# Swapping side chains on a minibinder against a Paenibacillus DUF1643 protein

The starting design was an 85-residue helical minibinder that rested its first two helices on a DUF1643 domain-containing protein from Paenibacillus. All structures and binding changes here are a model's predictions, not observations.

Target: MSRICFPKEIMSSPKRYYLRISWDKTKPILTALLLNPSKANHIKSDATSNFMVDFAKANGFGTLILVNVISFIEPKSTKLKLYNSAFDEINKKYVRRALKLGSEIIVGWGEKGEFAALQLSDLIEEFKYKMVCFRYNQNRSPTQATYMLRIMRKEKKEPQDLKVIKFEK

Starting binder: HHHSSSASAEFEEFIKDFRIFVNEELEFFKSVSKRNNLSAEDEEEFAEDFSDVESLYQKLLSSSSSLDEDDDDDDDDDDDELLLQ

Binder helix 1 lay along the target's strands. Its F14, F18 and F21 gathered around target F6, while its E25 paired with target R20. Helix 2 faced a target helix, setting acidic side chains against target R97 and K100. Each mutant was compared with the best design so far, called the parent.

## 1. F21Y/L56S/E69S

Predicted affinity was lower, and the model could not place the mutant reliably. Binder F21 had nestled among target I4, C5, F6, Y18 and Y94, and binder L56 against target I90. Making both more polar may have weakened these greasy contacts. The starting design remained the parent.

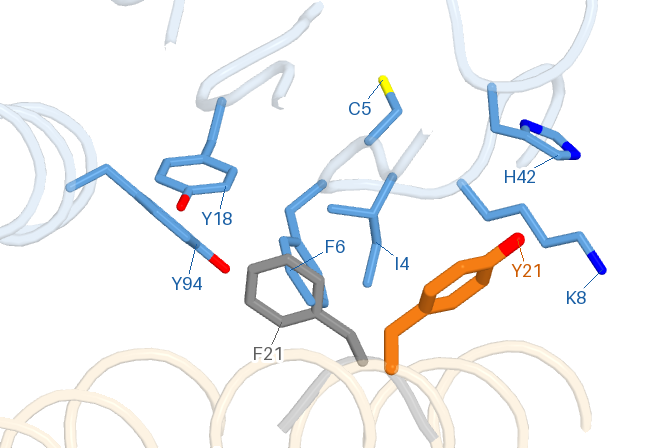
F21Y near target I4, F6, Y18 and Y94, with the old side chain gray, the new one orange and target residues blue. Here and below, any dashes link polar atoms that lie close in one sampled model; only those that persist from model to model count as bonds in the text.

## 2. F50Y/V53I/L82R

Computed binding went up sharply. In helix 2, Y50 kept the contact with target Y94 and added R97. The longer I53 reached target K93 and Y94, where valine had made no lasting contact, while R82 stayed off the interface. The binder shifted, bringing its D52 to target K93 and its Y57 to target F6. Fuller packing probably helped, though no swap was tested alone. This became the parent.

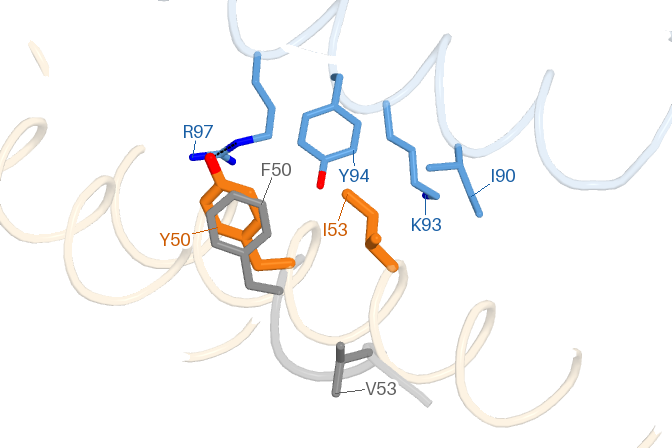
F50Y and V53I with target K93, Y94 and R97.

## 3. F28Y/L38I/E81I

This mutant ranked about level with the parent and was not kept. Binder Y28 in helix 1 hydrogen-bonded to target S22 and T63 but lost phenylalanine's contact with target I29. Loop residue I38 settled against target L101, and I81 made no stable contact. Gains and losses may have cancelled.

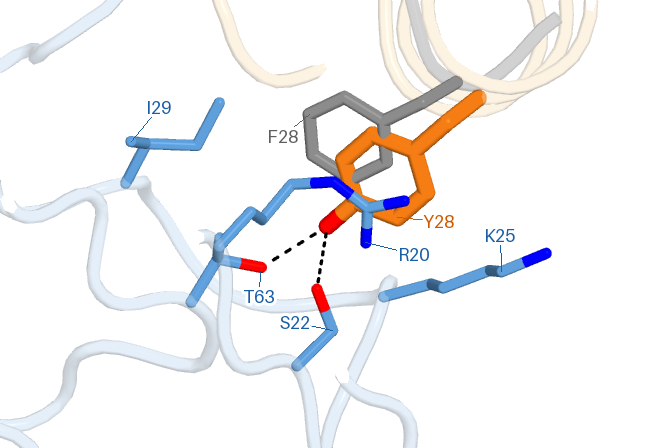
F28Y among target R20, S22, K25, I29 and T63.

## 4. E25M/R35K/L60I/L84N

By the model, this mutant was much less likely to bind. Binder M25 still touched target Y18 but could not reproduce glutamate's hydrogen bond to it or the salt bridge to target R20. Binder K35 lost arginine's hydrogen bond to the target T26 backbone, and I60 moved from target F87 to A86. The missing polar bonds were the likeliest cost, and the parent stayed.

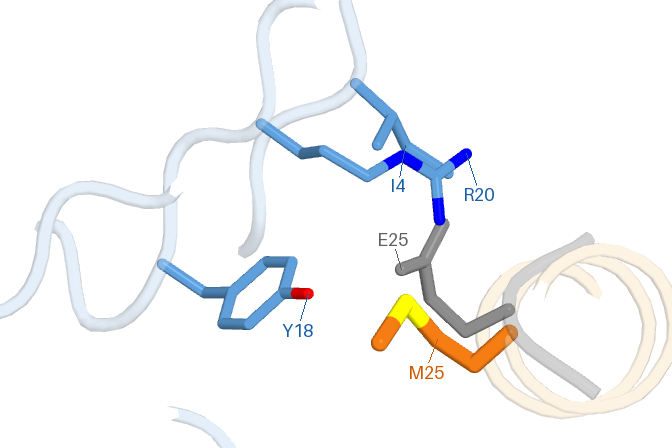
E25M beside target I4, Y18 and R20.

## 5. F21L/E45Q/D78W/Q85M

Predicted affinity fell, so the parent was retained. Binder L21 held target I4 and F6 and picked up K8, but lost C5, Y18 and Y94, suggesting that leucine could not span the site as the ring had. Neutral Q45 also gave up salt bridges to target R96 and K100. The other swaps lay outside the interface.

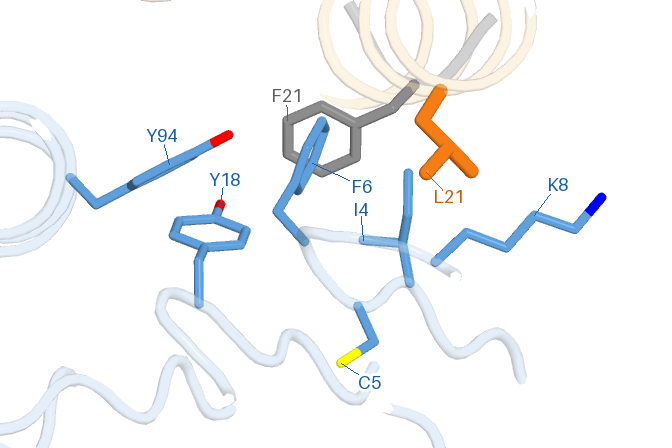
F21L with target I4, F6, K8, Y18 and Y94.

## 6. F18M/Y57K/D80L

The mutant ranked far lower and was dropped. Binder M18 still met target F6, but K57 lost tyrosine's contacts with target F6 and I90. As the binder moved, its I53 also left target K93 and Y94. A flexible, charged side chain was probably a poor substitute for a ring on this hydrophobic patch.

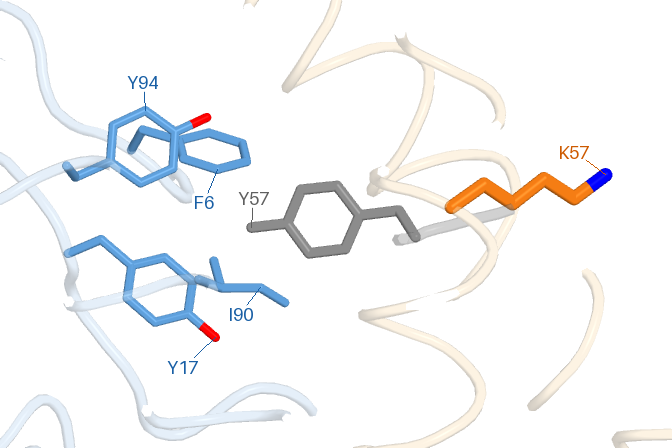
Y57K near target F6, Y17, I90 and Y94.

## 7. N36D/F46D/L60H

Computed binding was essentially unchanged, and the parent stayed. Binder D46 remained against target R97 and formed salt bridges with it and K100, so this position seemed not to need a ring. Binder D36 lost a faint contact, and H60 traded target F87 for a light touch on E89 and I90.

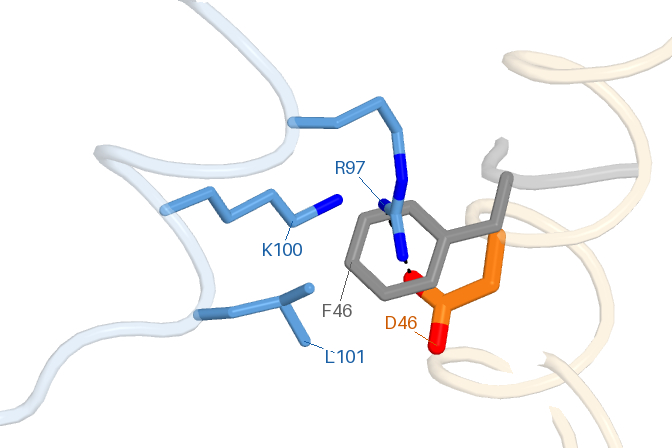
F46D facing target R97, K100 and L101.

## 8. E25D/F28I/E45N/D49A

Predicted affinity dropped steeply, with no dependable placement, and nothing was kept. The swaps shortened the acid that had reached target Y18 and R20, removed the ring lying against target R20 and K25, and neutralized partners of target R96, R97 and K100. Any of these could have contributed.

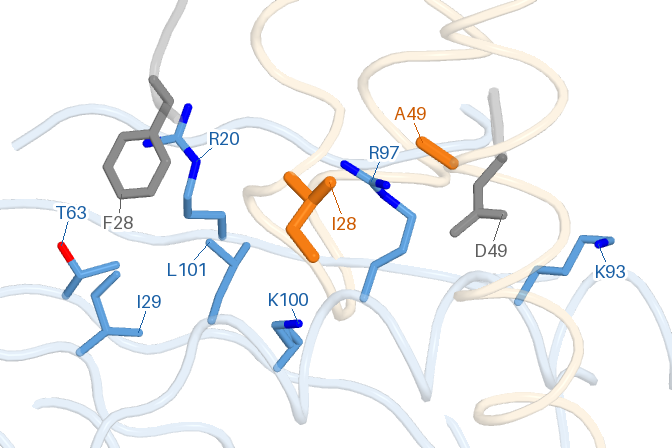
F28I and D49A overlaid on the parent's pose, with target R20, I29, T63, R97 and K100.

## 9. F28Y/F29I/F46A/Q85A

The model rated this mutant more likely to bind. Binder Y28 preserved the ring's contacts with target R20, K25 and I29 while hydrogen-bonding to T63. Binder I29 sat against target L101, which phenylalanine had only grazed. Small A46 still touched target R97, as binder D49 now did more closely, and A85 stayed clear. F28Y had brought no net gain in mutant 3, so the combination may have mattered. This became the parent.

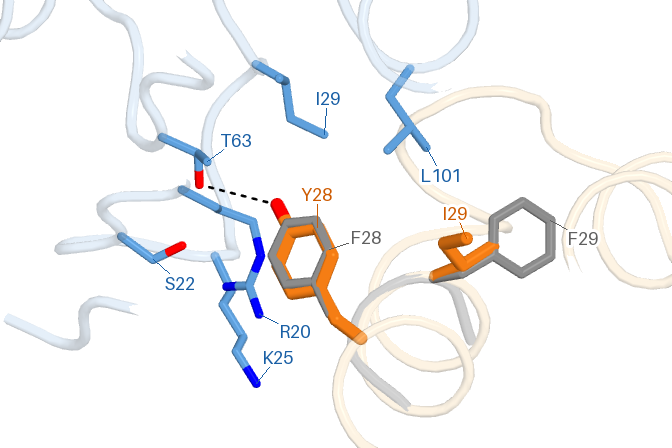
F28Y and F29I with target R20, K25, I29, T63 and L101.

## 10. F14L/F18Y/Y28D/D49S

Computed binding went down heavily, and no convincing complex emerged. Binder F14 and F18 had both covered target F6. Aspartate at 28 was presumably too short to replace the ring against target R20, K25 and I29, and serine at 49 could not form a salt bridge with target R97. The parent stood.

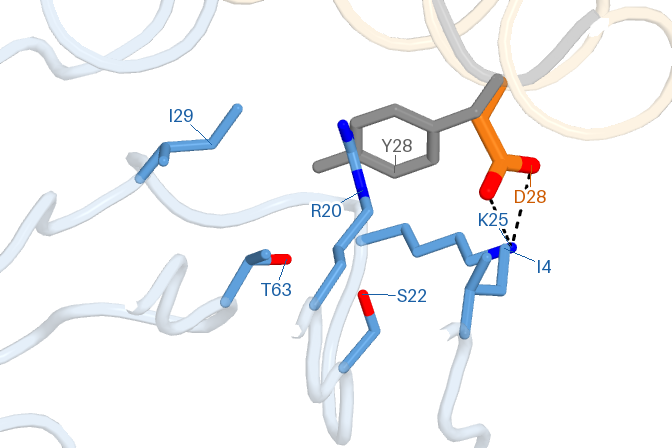
Y28D near target R20, K25, I29 and T63.

## 11. F21Y/E24D/I29V

This one ranked lower and was set aside. Binder Y21 kept most of phenylalanine's neighbors but lost target C5. The shorter D24 let go of target I4, and V29 only brushed target L101. In the shifted pose, binder Y28 also lost its hydrogen bond to target T63. Several small losses probably added up.

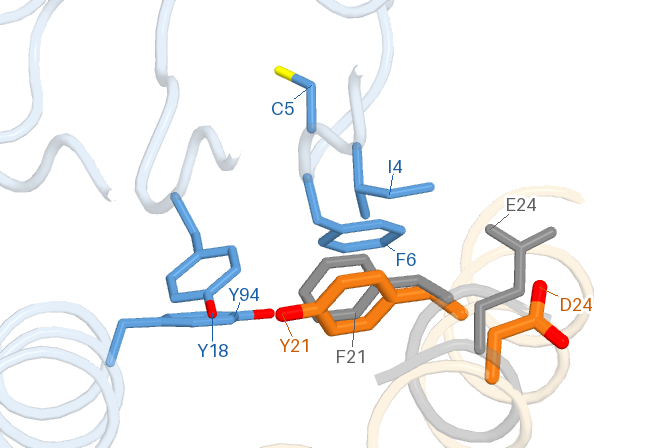
F21Y and E24D beside target I4, C5, F6, Y18 and Y94.

## 12. F14Y/F21W/A46G/D49G

Predicted affinity was far lower, with no trustworthy pose, so the parent remained. Larger rings replaced the phenylalanines around target F6 and may have crowded it. The glycines removed the side chains facing target R97 and could also have loosened helix 2.

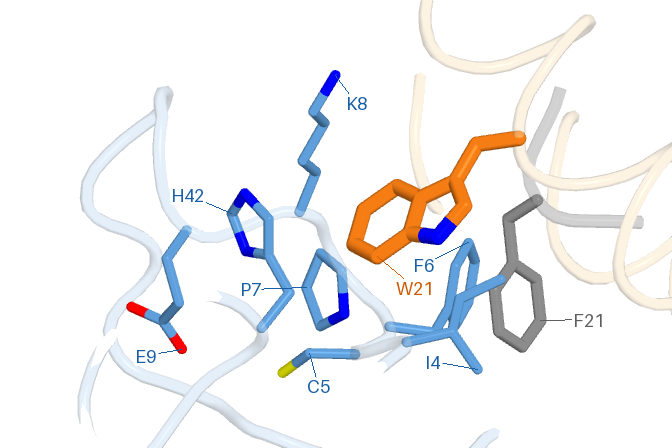
F21W near target I4, C5, F6, P7 and K8.

## 13. D17T/F21I/Y50Q

Binding became much less likely by the model, which found no settled position for the binder. Its D17 had been marginal, but F21 and Y50 had both leaned on target Y94. Removing both rings plausibly left that aromatic surface poorly covered. None of the swaps was kept.

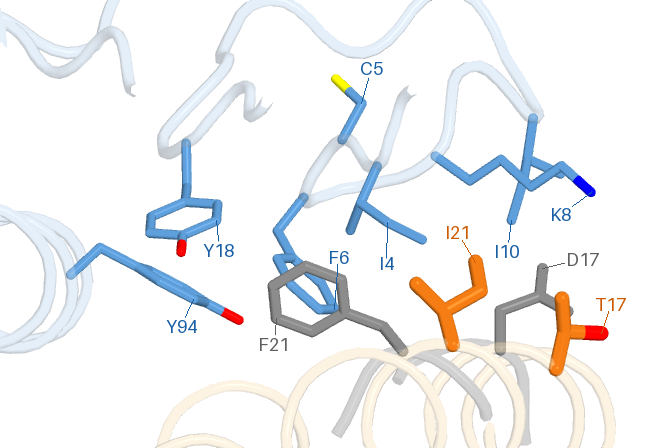
F21I and D17T with target I4, F6, K8, Y18 and Y94.

## 14. F18Y/F21V/A46E

Computed binding declined, leaving the parent in place. Binder Y18 still met target F6, and E46 gained a salt bridge to target R97. However, V21 lost target C5, Y18 and Y94, as leucine had, and binder F14 and Y57 slipped off target F6. The new charge pair apparently could not offset the lost packing.

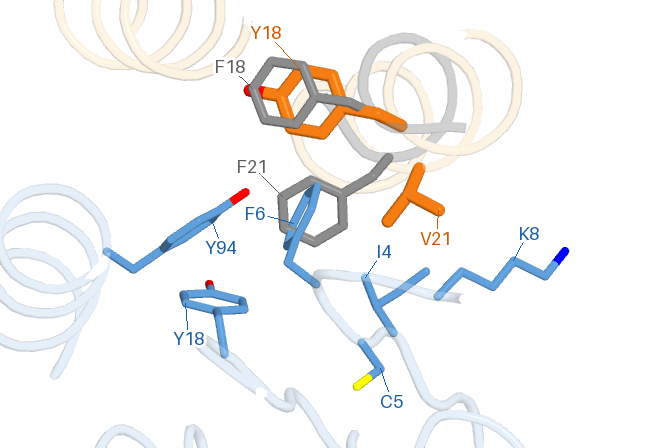
F21V and F18Y around target I4, F6, Y18 and Y94.

## 15. F14M/V32D/Y57I

The mutant ranked below the parent and was discarded. Binder M14 stayed on target F6 but exchanged P7 for M11. I57 also held target F6, yet lacked tyrosine's reach to Y17 and I90. Binder D32 only skimmed target K25, against which valine had rested, so opposite charge did not seem to replace a close fit.

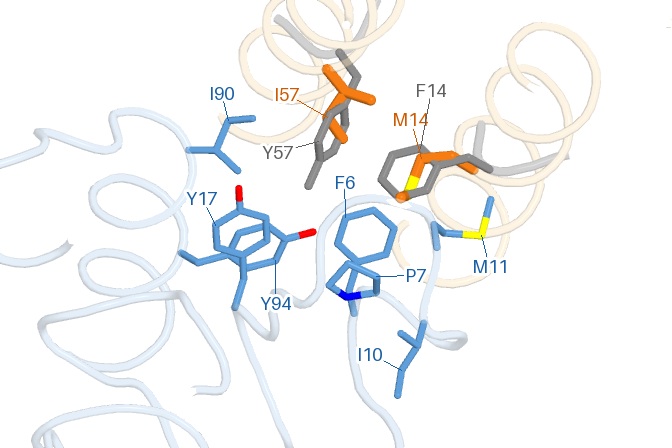
F14M and Y57I with target F6, P7, M11, Y17 and I90.

## 16. F21Y/Y28R/R35N

Predicted affinity fell a long way, and the pose was uncertain. Besides adding a hydroxyl at binder position 21, the swaps put a positive charge where Y28 had lain against target R20 and K25, possibly causing repulsion. Asparagine at 35 may also have fallen short of the target T26 backbone. The parent stayed.

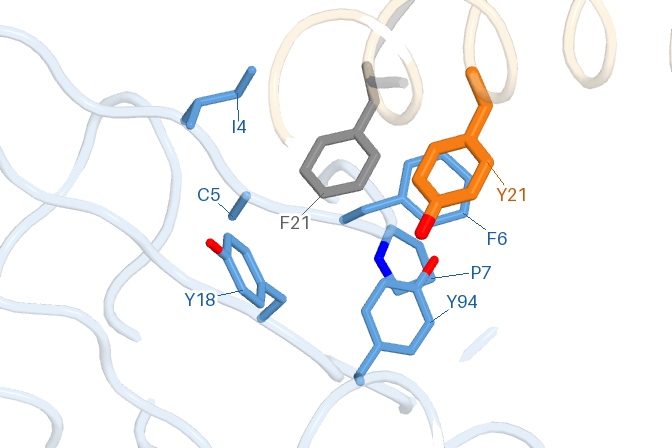
F21Y overlaid on the parent's pose, with target I4, F6, Y18 and Y94.

## 17. F21Y/L56R/Y57V

This mutant ranked much lower and was not adopted. Binder Y21 hydrogen-bonded to target Y94 but lost C5 and Y18, and binder E25 lost its hydrogen bond to target Y18. In helix 2, R56 gave up target K93, while V57 hardly reached target F6 and I90. Both helices appeared to fit less well.

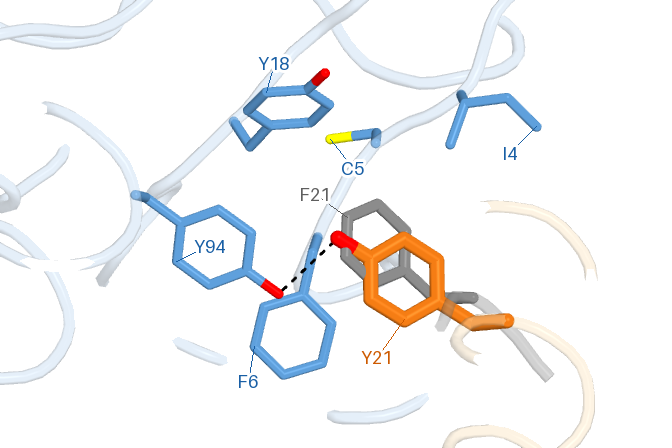
F21Y among target I4, C5, F6, Y18 and Y94.

## 18. E24P/E25I/R35E/D49P

Computed binding plunged, and the model offered no reliable arrangement. Prolines lack a backbone amide hydrogen and probably disrupted both interface helices. The swaps also removed the acids paired with target R20 and R97 and reversed the charge beside target T26. The parent was unchanged.

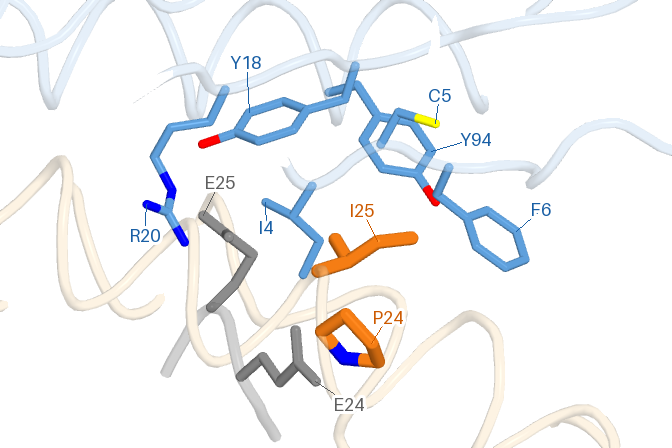
E25I and E24P overlaid on the parent's pose, with target I4, Y18 and R20.

## The best design and what the target wants

Mutant 9 was best overall, with a confidently modelled interface and far higher predicted affinity than the start. It carried F50Y/V53I/L82R and F28Y/F29I/F46A/Q85A.

Final binder: HHHSSSASAEFEEFIKDFRIFVNEELEYIKSVSKRNNLSAEDEEEAAEDYSDIESLYQKLLSSSSSLDEDDDDDDDDDDDERLLA

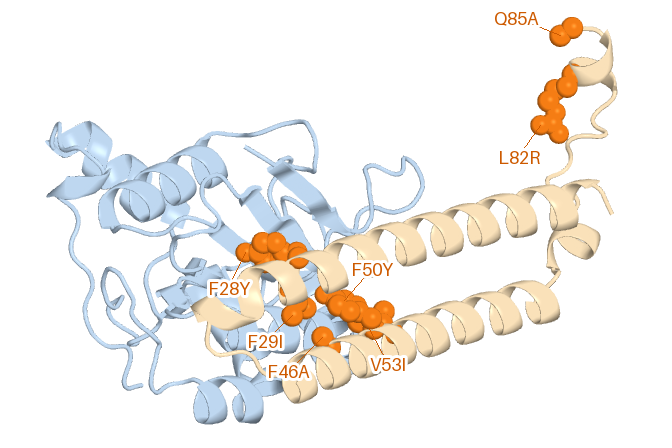
The final complex, with the target pale blue, the binder pale orange and side chains that differ from the start as orange spheres.

The predictions favor an aromatic cluster around target F6, formed by binder F14, F18, F21 and Y57. Every mutant that replaced F21 ranked lower, although each carried other swaps too. Along helix 1, they favor binder E25 for target Y18 and R20, a ring at 28 against target R20 and K25, isoleucine at 29 for target L101, and R35 for the target T26 backbone.

On helix 2, they favor binder Y50, I53 and L56 covering the surface around target I90, K93 and Y94, with acids at 42, 45, 49 and 52 facing the target's lysines and arginines. Binder position 46 appears tolerant of alanine or aspartate. The predictions argue against shrinking or charging the key rings, neutralizing the paired acids, and putting proline or glycine into the interface helices.